Researcher: The target is the UPF0102 protein H0V00_01605 from the Terrabacteria group, possibly just one domain of it. The binder is a nanobody, and both chains are numbered sequentially.

Target: MTRTARQGLGAAGERLARRHLEEQGFTFLAANWRYAGGELDLVMRDGDVLIFVEVKTRRGERLGAAEESLTPVQAGRLLRAAQLFLAARPEFADTFWRIDLMAITLGPSGAVSRLTHIPNAVQSP

Starting nanobody: QVQLVESGGGLVQAGDSLRLSCAASGLTSNTFGMGWFRQAPGREREFVASIILSDGGTYGTDSVKGRFAISRDNAKNTMYLQMNSLKPEDTAVYYCAAFRISAGGRVSLYWGQGTQVTVSS

Here is the predicted structure of the unmutated complex.
Amino acid sequence: MTRTARQGLGAAGERLARRHLEEQGFTFLAANWRYAGGELDLVMRDGDVLIFVEVKTRRGERLGAAEESLTPVQAGRLLRAAQLFLAARPEFADTFWRIDLMAITLGPSGAVSRLTHIPNAVQSP
Amino acid sequence: QVQLVESGGGLVQAGDSLRLSCAASGLTSNTFGMGWFRQAPGREREFVASIILSDGGTYGTDSVKGRFAISRDNAKNTMYLQMNSLKPEDTAVYYCAAFRISAGGRVSLYWGQGTQVTVSS
């Protein structure tokens, strides 16, 4: 799979994740927010809580795929990115927030064949 | 007790440079970053730039990108904002802030009293 096809796969997964969460009543705030040390795929709001969502997307079906977890390095980068996002926006001072993981598997047609939502995938320090 | 004291503000001409300093004391282990905000008359306080204390990673808002640079001297516990190619629209009170993780993982900001920067055309 080419680099461009992988970028397209990730973008498709992020759109599907956003749509899924909006259907569940979450409100969209931002996508693809970047700083020098990391990035946030999706920022959503569920009532008074900010939800930073990491989206992992793949093709095919595999039982027990490792895409449903984060390495310590990945978790640390997400935590810092979330903290910086909040710090730059004083209107969110003292707001409750969490980091979730969404793992999306696409079938050959591009339709979602599996979606796993793991709340609180990264613990705050 | 966290205390943040800004200095280095003043009156300058468009195109000039100015360096702001923020001397910090009483920072706790829960402090993960520091940053600069600014507030022009009649406007909301807006983010300018920030730095993560643990690794020095920086982030700056688009309007100052390429003109302002944030840095920190860990030995002196002092944060700086180097402001180059200043424009009249950069006129504002500049505030130093410290970013802390409070109980429950929430982000809290502590503010200095501010320093005035005025850029005349």

Where is the site?

Modeller: It centres on a target helix running through Arg80, Gln83, Leu84, Leu86, Ala87 and Ala88. Beyond that lie a loop carrying Pro90, Asp94 and Phe96, and strands carrying Trp33, Tyr35 and Trp97. Every structure, gain, loss and tie here is computed rather than measured.

Researcher: Is S102Y, in CDR3, bad news for binding?

Modeller: Yes, it is predicted to be bad news. Ser102 only grazes the target's Asp94, and tyrosine finds no lasting partner. The larger ring adds nothing, though the contacts don't explain why it hurts.

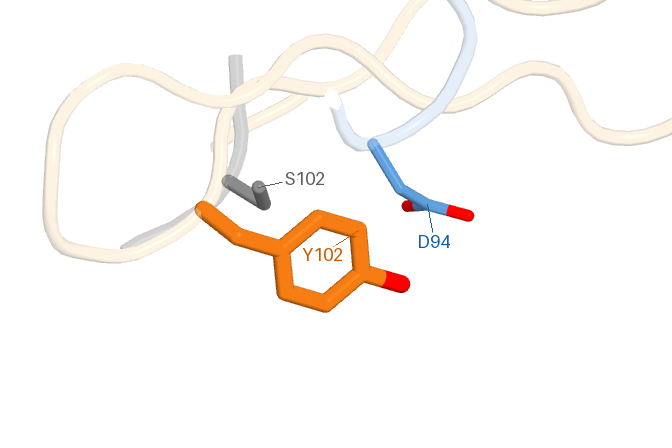
S102Y near the target's Asp94, with the old side chain gray, the new one orange and target residues blue. Only one of the repeated predictions is pictured each time, with dashes for its possible hydrogen bonds; the text follows the consensus of the predictions, so the two can differ.

Researcher: Claim: F32R with F99V binds better than the running best. Agree or disagree?

Modeller: Disagree; it is predicted to bind far worse. Phe32 in CDR1 rests against the target's Gln83, and Phe99 in CDR3 against Ala87. The mutant has no reliable placement on the target. Losing both rings may strip the helix of its cover, but neither mutation can be singled out.

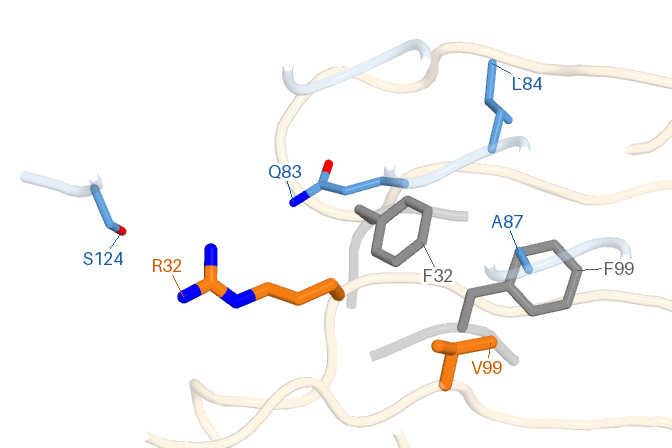
F32R and F99V with the target's Gln83, Leu84 and Ala87.

Researcher: Would F32K with I101Y be a stronger or a weaker candidate?

Modeller: Much weaker, the prediction says. Phe32 and CDR3's Ile101 both lean on the target's Gln83, and with both replaced the binding arrangement is again uncertain. A charge in place of Phe32 is a common thread, but this doesn't tell us what Tyr101 does alone.

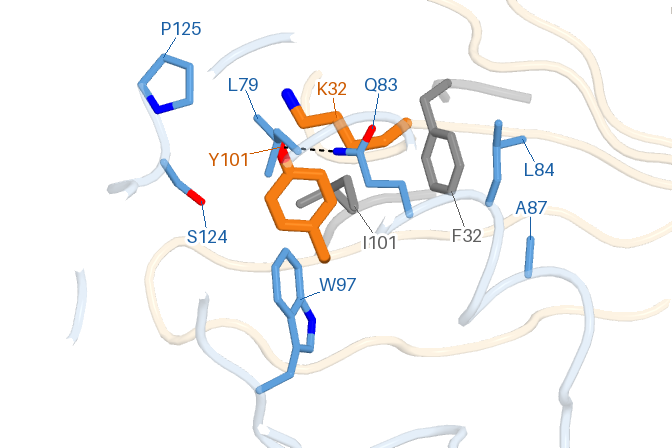
I101Y and F32K with the target's Gln83, Ala87, Trp97 and Pro125.

Researcher: Predict the effect of L109Y, in CDR3, on complex formation.

Modeller: Complex formation is predicted to be favoured, and this becomes the running best. Leu109 touches only the target's Pro90. Tyrosine lies against Ala87, Pro90 and Ala93 and hydrogen-bonds to the backbone of Leu86 and Ala87. It probably suits this helix end because the ring covers small nonpolar residues while the hydroxyl can reach backbone carbonyls. The binder's Phe32 also gains contact with Ala87.

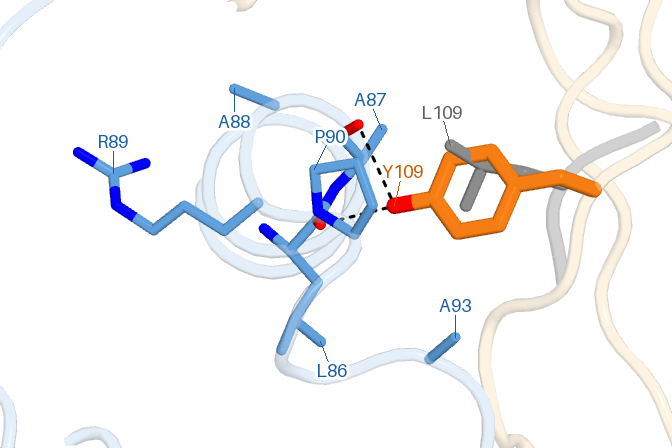
L109Y with the target's Leu86, Ala87, Pro90 and Ala93.

Researcher: Is F32L with D55N bad news for binding?

Modeller: Yes, very bad news in the prediction. Leu32 still meets the target's Gln83 but no longer Ala87. In CDR2, Asp55 forms a salt bridge with the target's Arg80, whereas neutral asparagine holds no stable contact. Either loss could contribute.

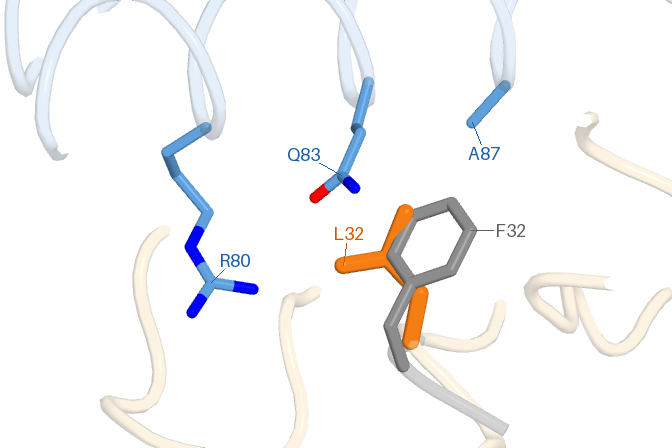
F32L with the target's Arg80, Gln83 and Ala87.

Researcher: Claim: F32L, I52R and S108I together beat the running best. Agree or disagree?

Modeller: Disagree; predicted binding is far worse, with no dependable docking arrangement. Phe32 gives up its ring over the helix, while CDR3's Ser108 has only been brushing the target's Asp94. Ile52 in CDR2 sits against the target's Arg80 and Leu84, where a positive charge seems ill suited. The blame can't be divided.

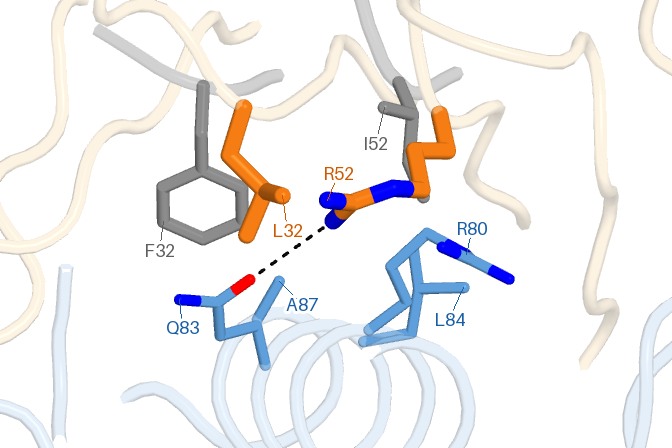
I52R and F32L with the target's Arg80, Gln83, Leu84 and Ala87.

Researcher: Is the mutant with I52R, Y59W and F99L a stronger or a weaker candidate?

Modeller: Far weaker, as modelled. Arg52 trades isoleucine's nonpolar contacts for a positive charge beside the target's Arg80, which likely repels it. Tyr59 in CDR2 lies against the target's Trp33 and Tyr35 and hydrogen-bonds to Trp33; tryptophan shifts to Ala36 and Leu84. Leu99 keeps the contact with Ala87, but the binder's framework residue Phe37 loses the target's Ala88. No one mutation is isolated.

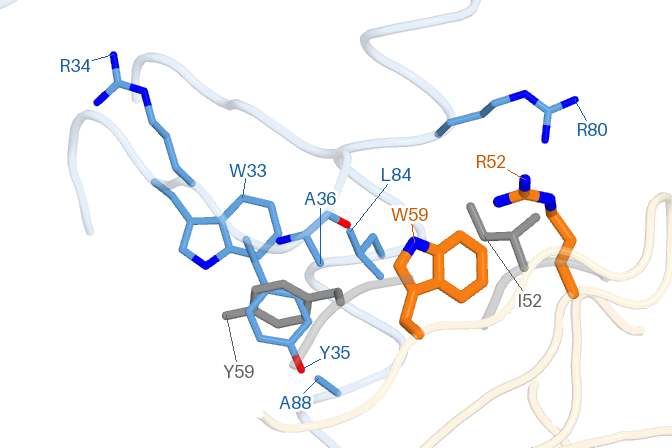
Y59W and I52R with the target's Trp33, Tyr35, Ala36, Arg80 and Leu84.

Researcher: What does T58S, in CDR2, do to complex formation?

Modeller: It is predicted to leave it essentially unaffected, so Thr58 stays. Threonine skims the target's Tyr35, and serine skims Tyr35 and Ala36. At the interface's edge, a methyl group apparently matters little.

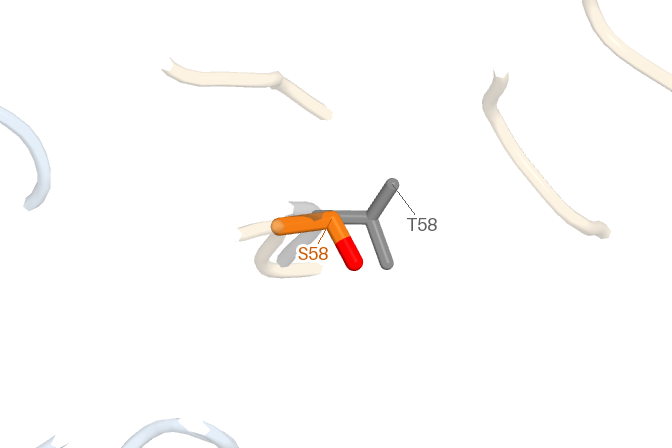
T58S, with no target residue close enough to be drawn.

Researcher: Is Y59W with Y109R bad news for binding?

Modeller: Yes, a large loss is predicted. Trp59 touches the target's Trp33, Tyr35 and Ala88 but lacks the hydrogen bond to Trp33. Arg109 bonds to the target's backbone at Leu86 and Arg89 and touches Pro90, yet no longer covers Ala87 or Ala93. The binder's Phe37 also loses Ala88, and its Trp111 loses Pro90. Both Trp59 mutants dislodge Phe37, hinting that the bigger ring disturbs the fit, though Arg109 may share the blame.

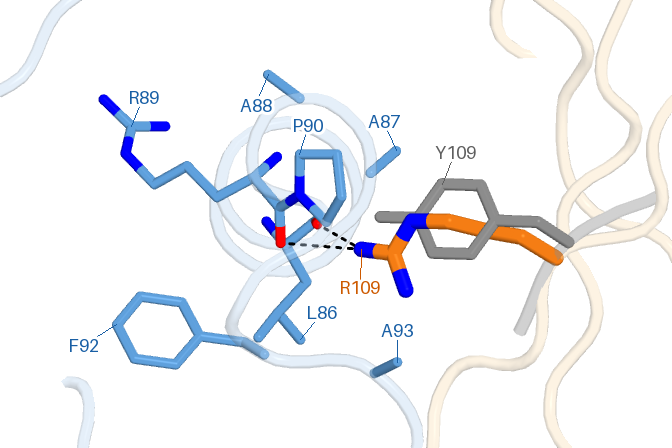
Y109R with the target's Leu86, Ala87, Arg89, Pro90 and Ala93.

Researcher: Claim: F32H alone binds better than the running best. Agree or disagree?

Modeller: Disagree; it is expected to bind far worse. Phenylalanine covers the target's Gln83 and Ala87, while histidine hardly reaches Gln83. The binder's Phe37, Ile52 and Arg106 also lose contacts, and new ones from Asp55, Tyr59 and Ile101 don't compensate. This isolates position 32: a large nonpolar ring seems to seat the nanobody on the helix, which fits every replacement tried there.

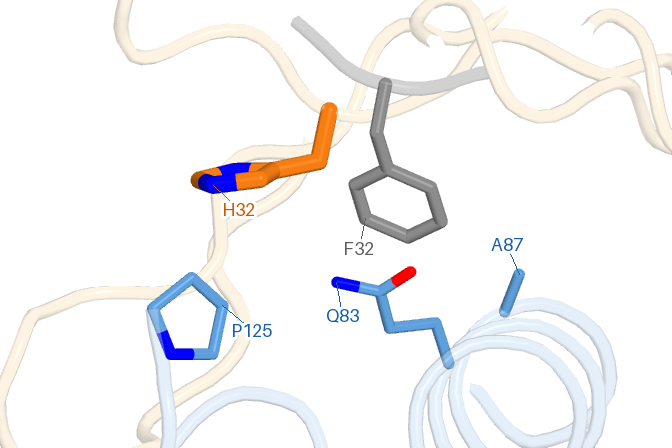
F32H with the target's Gln83, Ala87 and Pro125.

Researcher: Would I101F make a stronger or a weaker candidate?

Modeller: Neither; it is predicted to be about equivalent and isn't kept. Phe101 retains the target's Gln83 and adds Leu86, but the binder's Val107 loses Leu86, and Phe32 moves from Ala87 to Leu84. Contacts seem to be redistributed with no net gain.

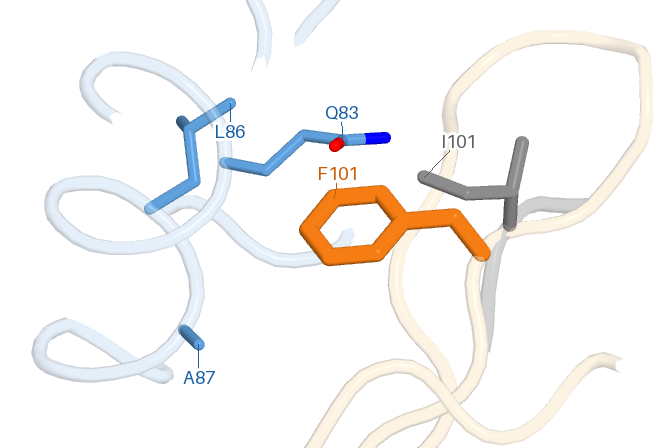
I101F with the target's Gln83, Leu86 and Ala87.

Researcher: Predict the effect of D55R on complex formation.

Modeller: Complex formation is predicted to be disfavoured. Arg55 still lies against the target's Arg80, but the salt bridge gives way to neighbouring positive charges. Together with the earlier Asn55 mutant, this suggests the position wants a negative charge.

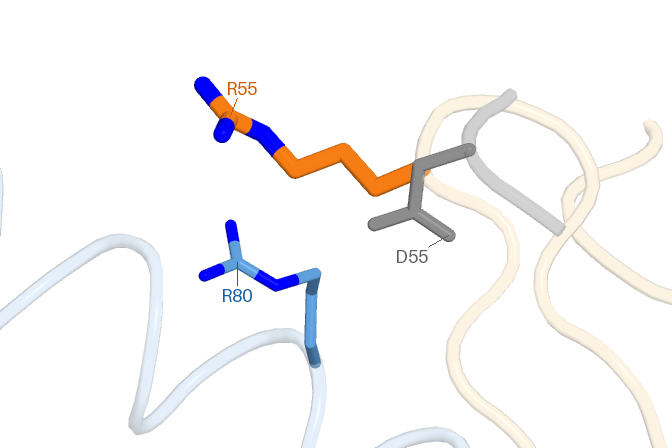
D55R with the target's Arg80.

Researcher: Is I52L with I101F bad news for binding?

Modeller: No, the prediction is good news, and both enter the running best. Leu52 keeps isoleucine's contacts with the target's Arg80 and Leu84, while Phe101 now extends from Gln83 to Trp97 and Pro125. The binder's Asp55 nestles against Arg80, Tyr109 switches a backbone hydrogen bond from Ala87 to Arg89, and Phe32 loses Ala87. Since I101F alone is neutral, the gain seems to need Leu52, either by itself or by helping the ring settle differently.

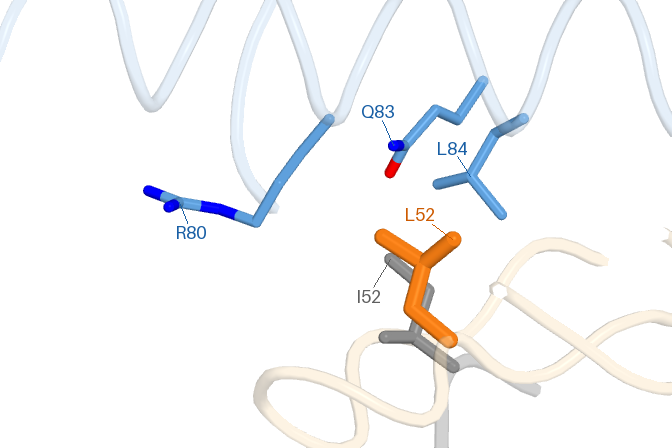
I52L with the target's Arg80, Gln83 and Leu84.

Researcher: Claim: G57T, F101Y and G104D together improve on the running best. Agree or disagree?

Modeller: Agree; predicted binding is better, and all three carry forward. In CDR2, Gly57 scarcely meets the target's Leu84, whereas threonine rests on Tyr35. Tyr101 stays against Trp97 and Pro125 and now hydrogen-bonds to Gln83, plausibly through its hydroxyl. In CDR3, Asp104 makes fuller contact with the target's Phe96 than glycine does. The binder's Arg106 gains a hydrogen bond to the backbone of Asp94, and Tyr109 leans on Arg89, though Asp55 sits less snugly against Arg80. The credit belongs to the set.

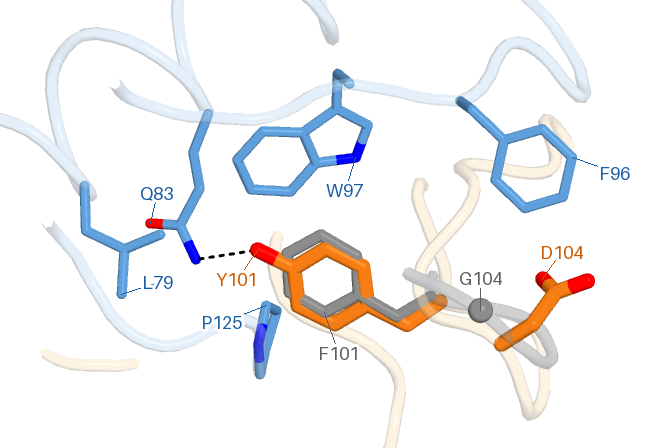
F101Y and G104D with the target's Gln83, Phe96, Trp97 and Pro125.

Researcher: Is D104S a stronger or a weaker candidate?

Modeller: Neither; it is computed to be about equal, so Asp104 stays. Serine only brushes the target's Phe96, and the binder's Arg106 loses its hydrogen bond to the backbone of Asp94. Neither those contacts nor a charge at 104 appears essential.

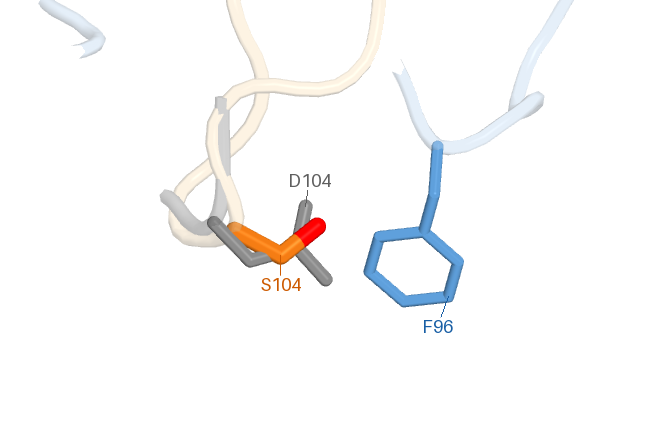
D104S with the target's Phe96.

Researcher: Which design is best overall?

Modeller: The one carrying I52L, G57T, I101Y, G104D and L109Y. It is predicted to bind far better than the start, with a confidently modelled interface.

Final nanobody: QVQLVESGGGLVQAGDSLRLSCAASGLTSNTFGMGWFRQAPGREREFVASILLSDGTTYGTDSVKGRFAISRDNAKNTMYLQMNSLKPEDTAVYYCAAFRYSADGRVSYYWGQGTQVTVSS

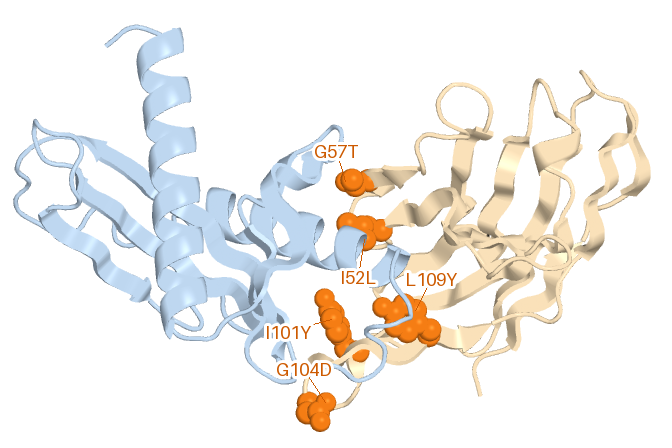
The whole final complex, with the target pale blue, the binder pale orange and side chains that differ from the start as orange spheres.

Researcher: What does this target want from a binder?

Modeller: The predictions favour nonpolar cover for the helix, with well-placed polar groups around it. On the binder, that means phenylalanine at 32 against the target's Gln83, leucine at 52 against Arg80 and Leu84, and aspartate at 55 paired with Arg80. Tyrosine suits 109, where it covers the helix end and bonds to its backbone. The best design also has Tyr101 between the target's Gln83, Trp97 and Pro125, and Thr57 and Tyr59 against the strand carrying Tyr35.

Other binder contacts persist without being tested singly. Phe99 meets the target's Ala87, the framework's Phe37, Phe47 and Trp111 cover Ala88 and Pro90, and Gly105 to Val107 hydrogen-bond along the stretch from Asp94 to Trp97. Binder positions 58 and 104 tolerate serine.

The predictions argue against replacing Phe32, putting positive charge near the target's Arg80, or placing tyrosine at 102. Trp59 and Arg109 are also suspect, although they appear only alongside other mutations.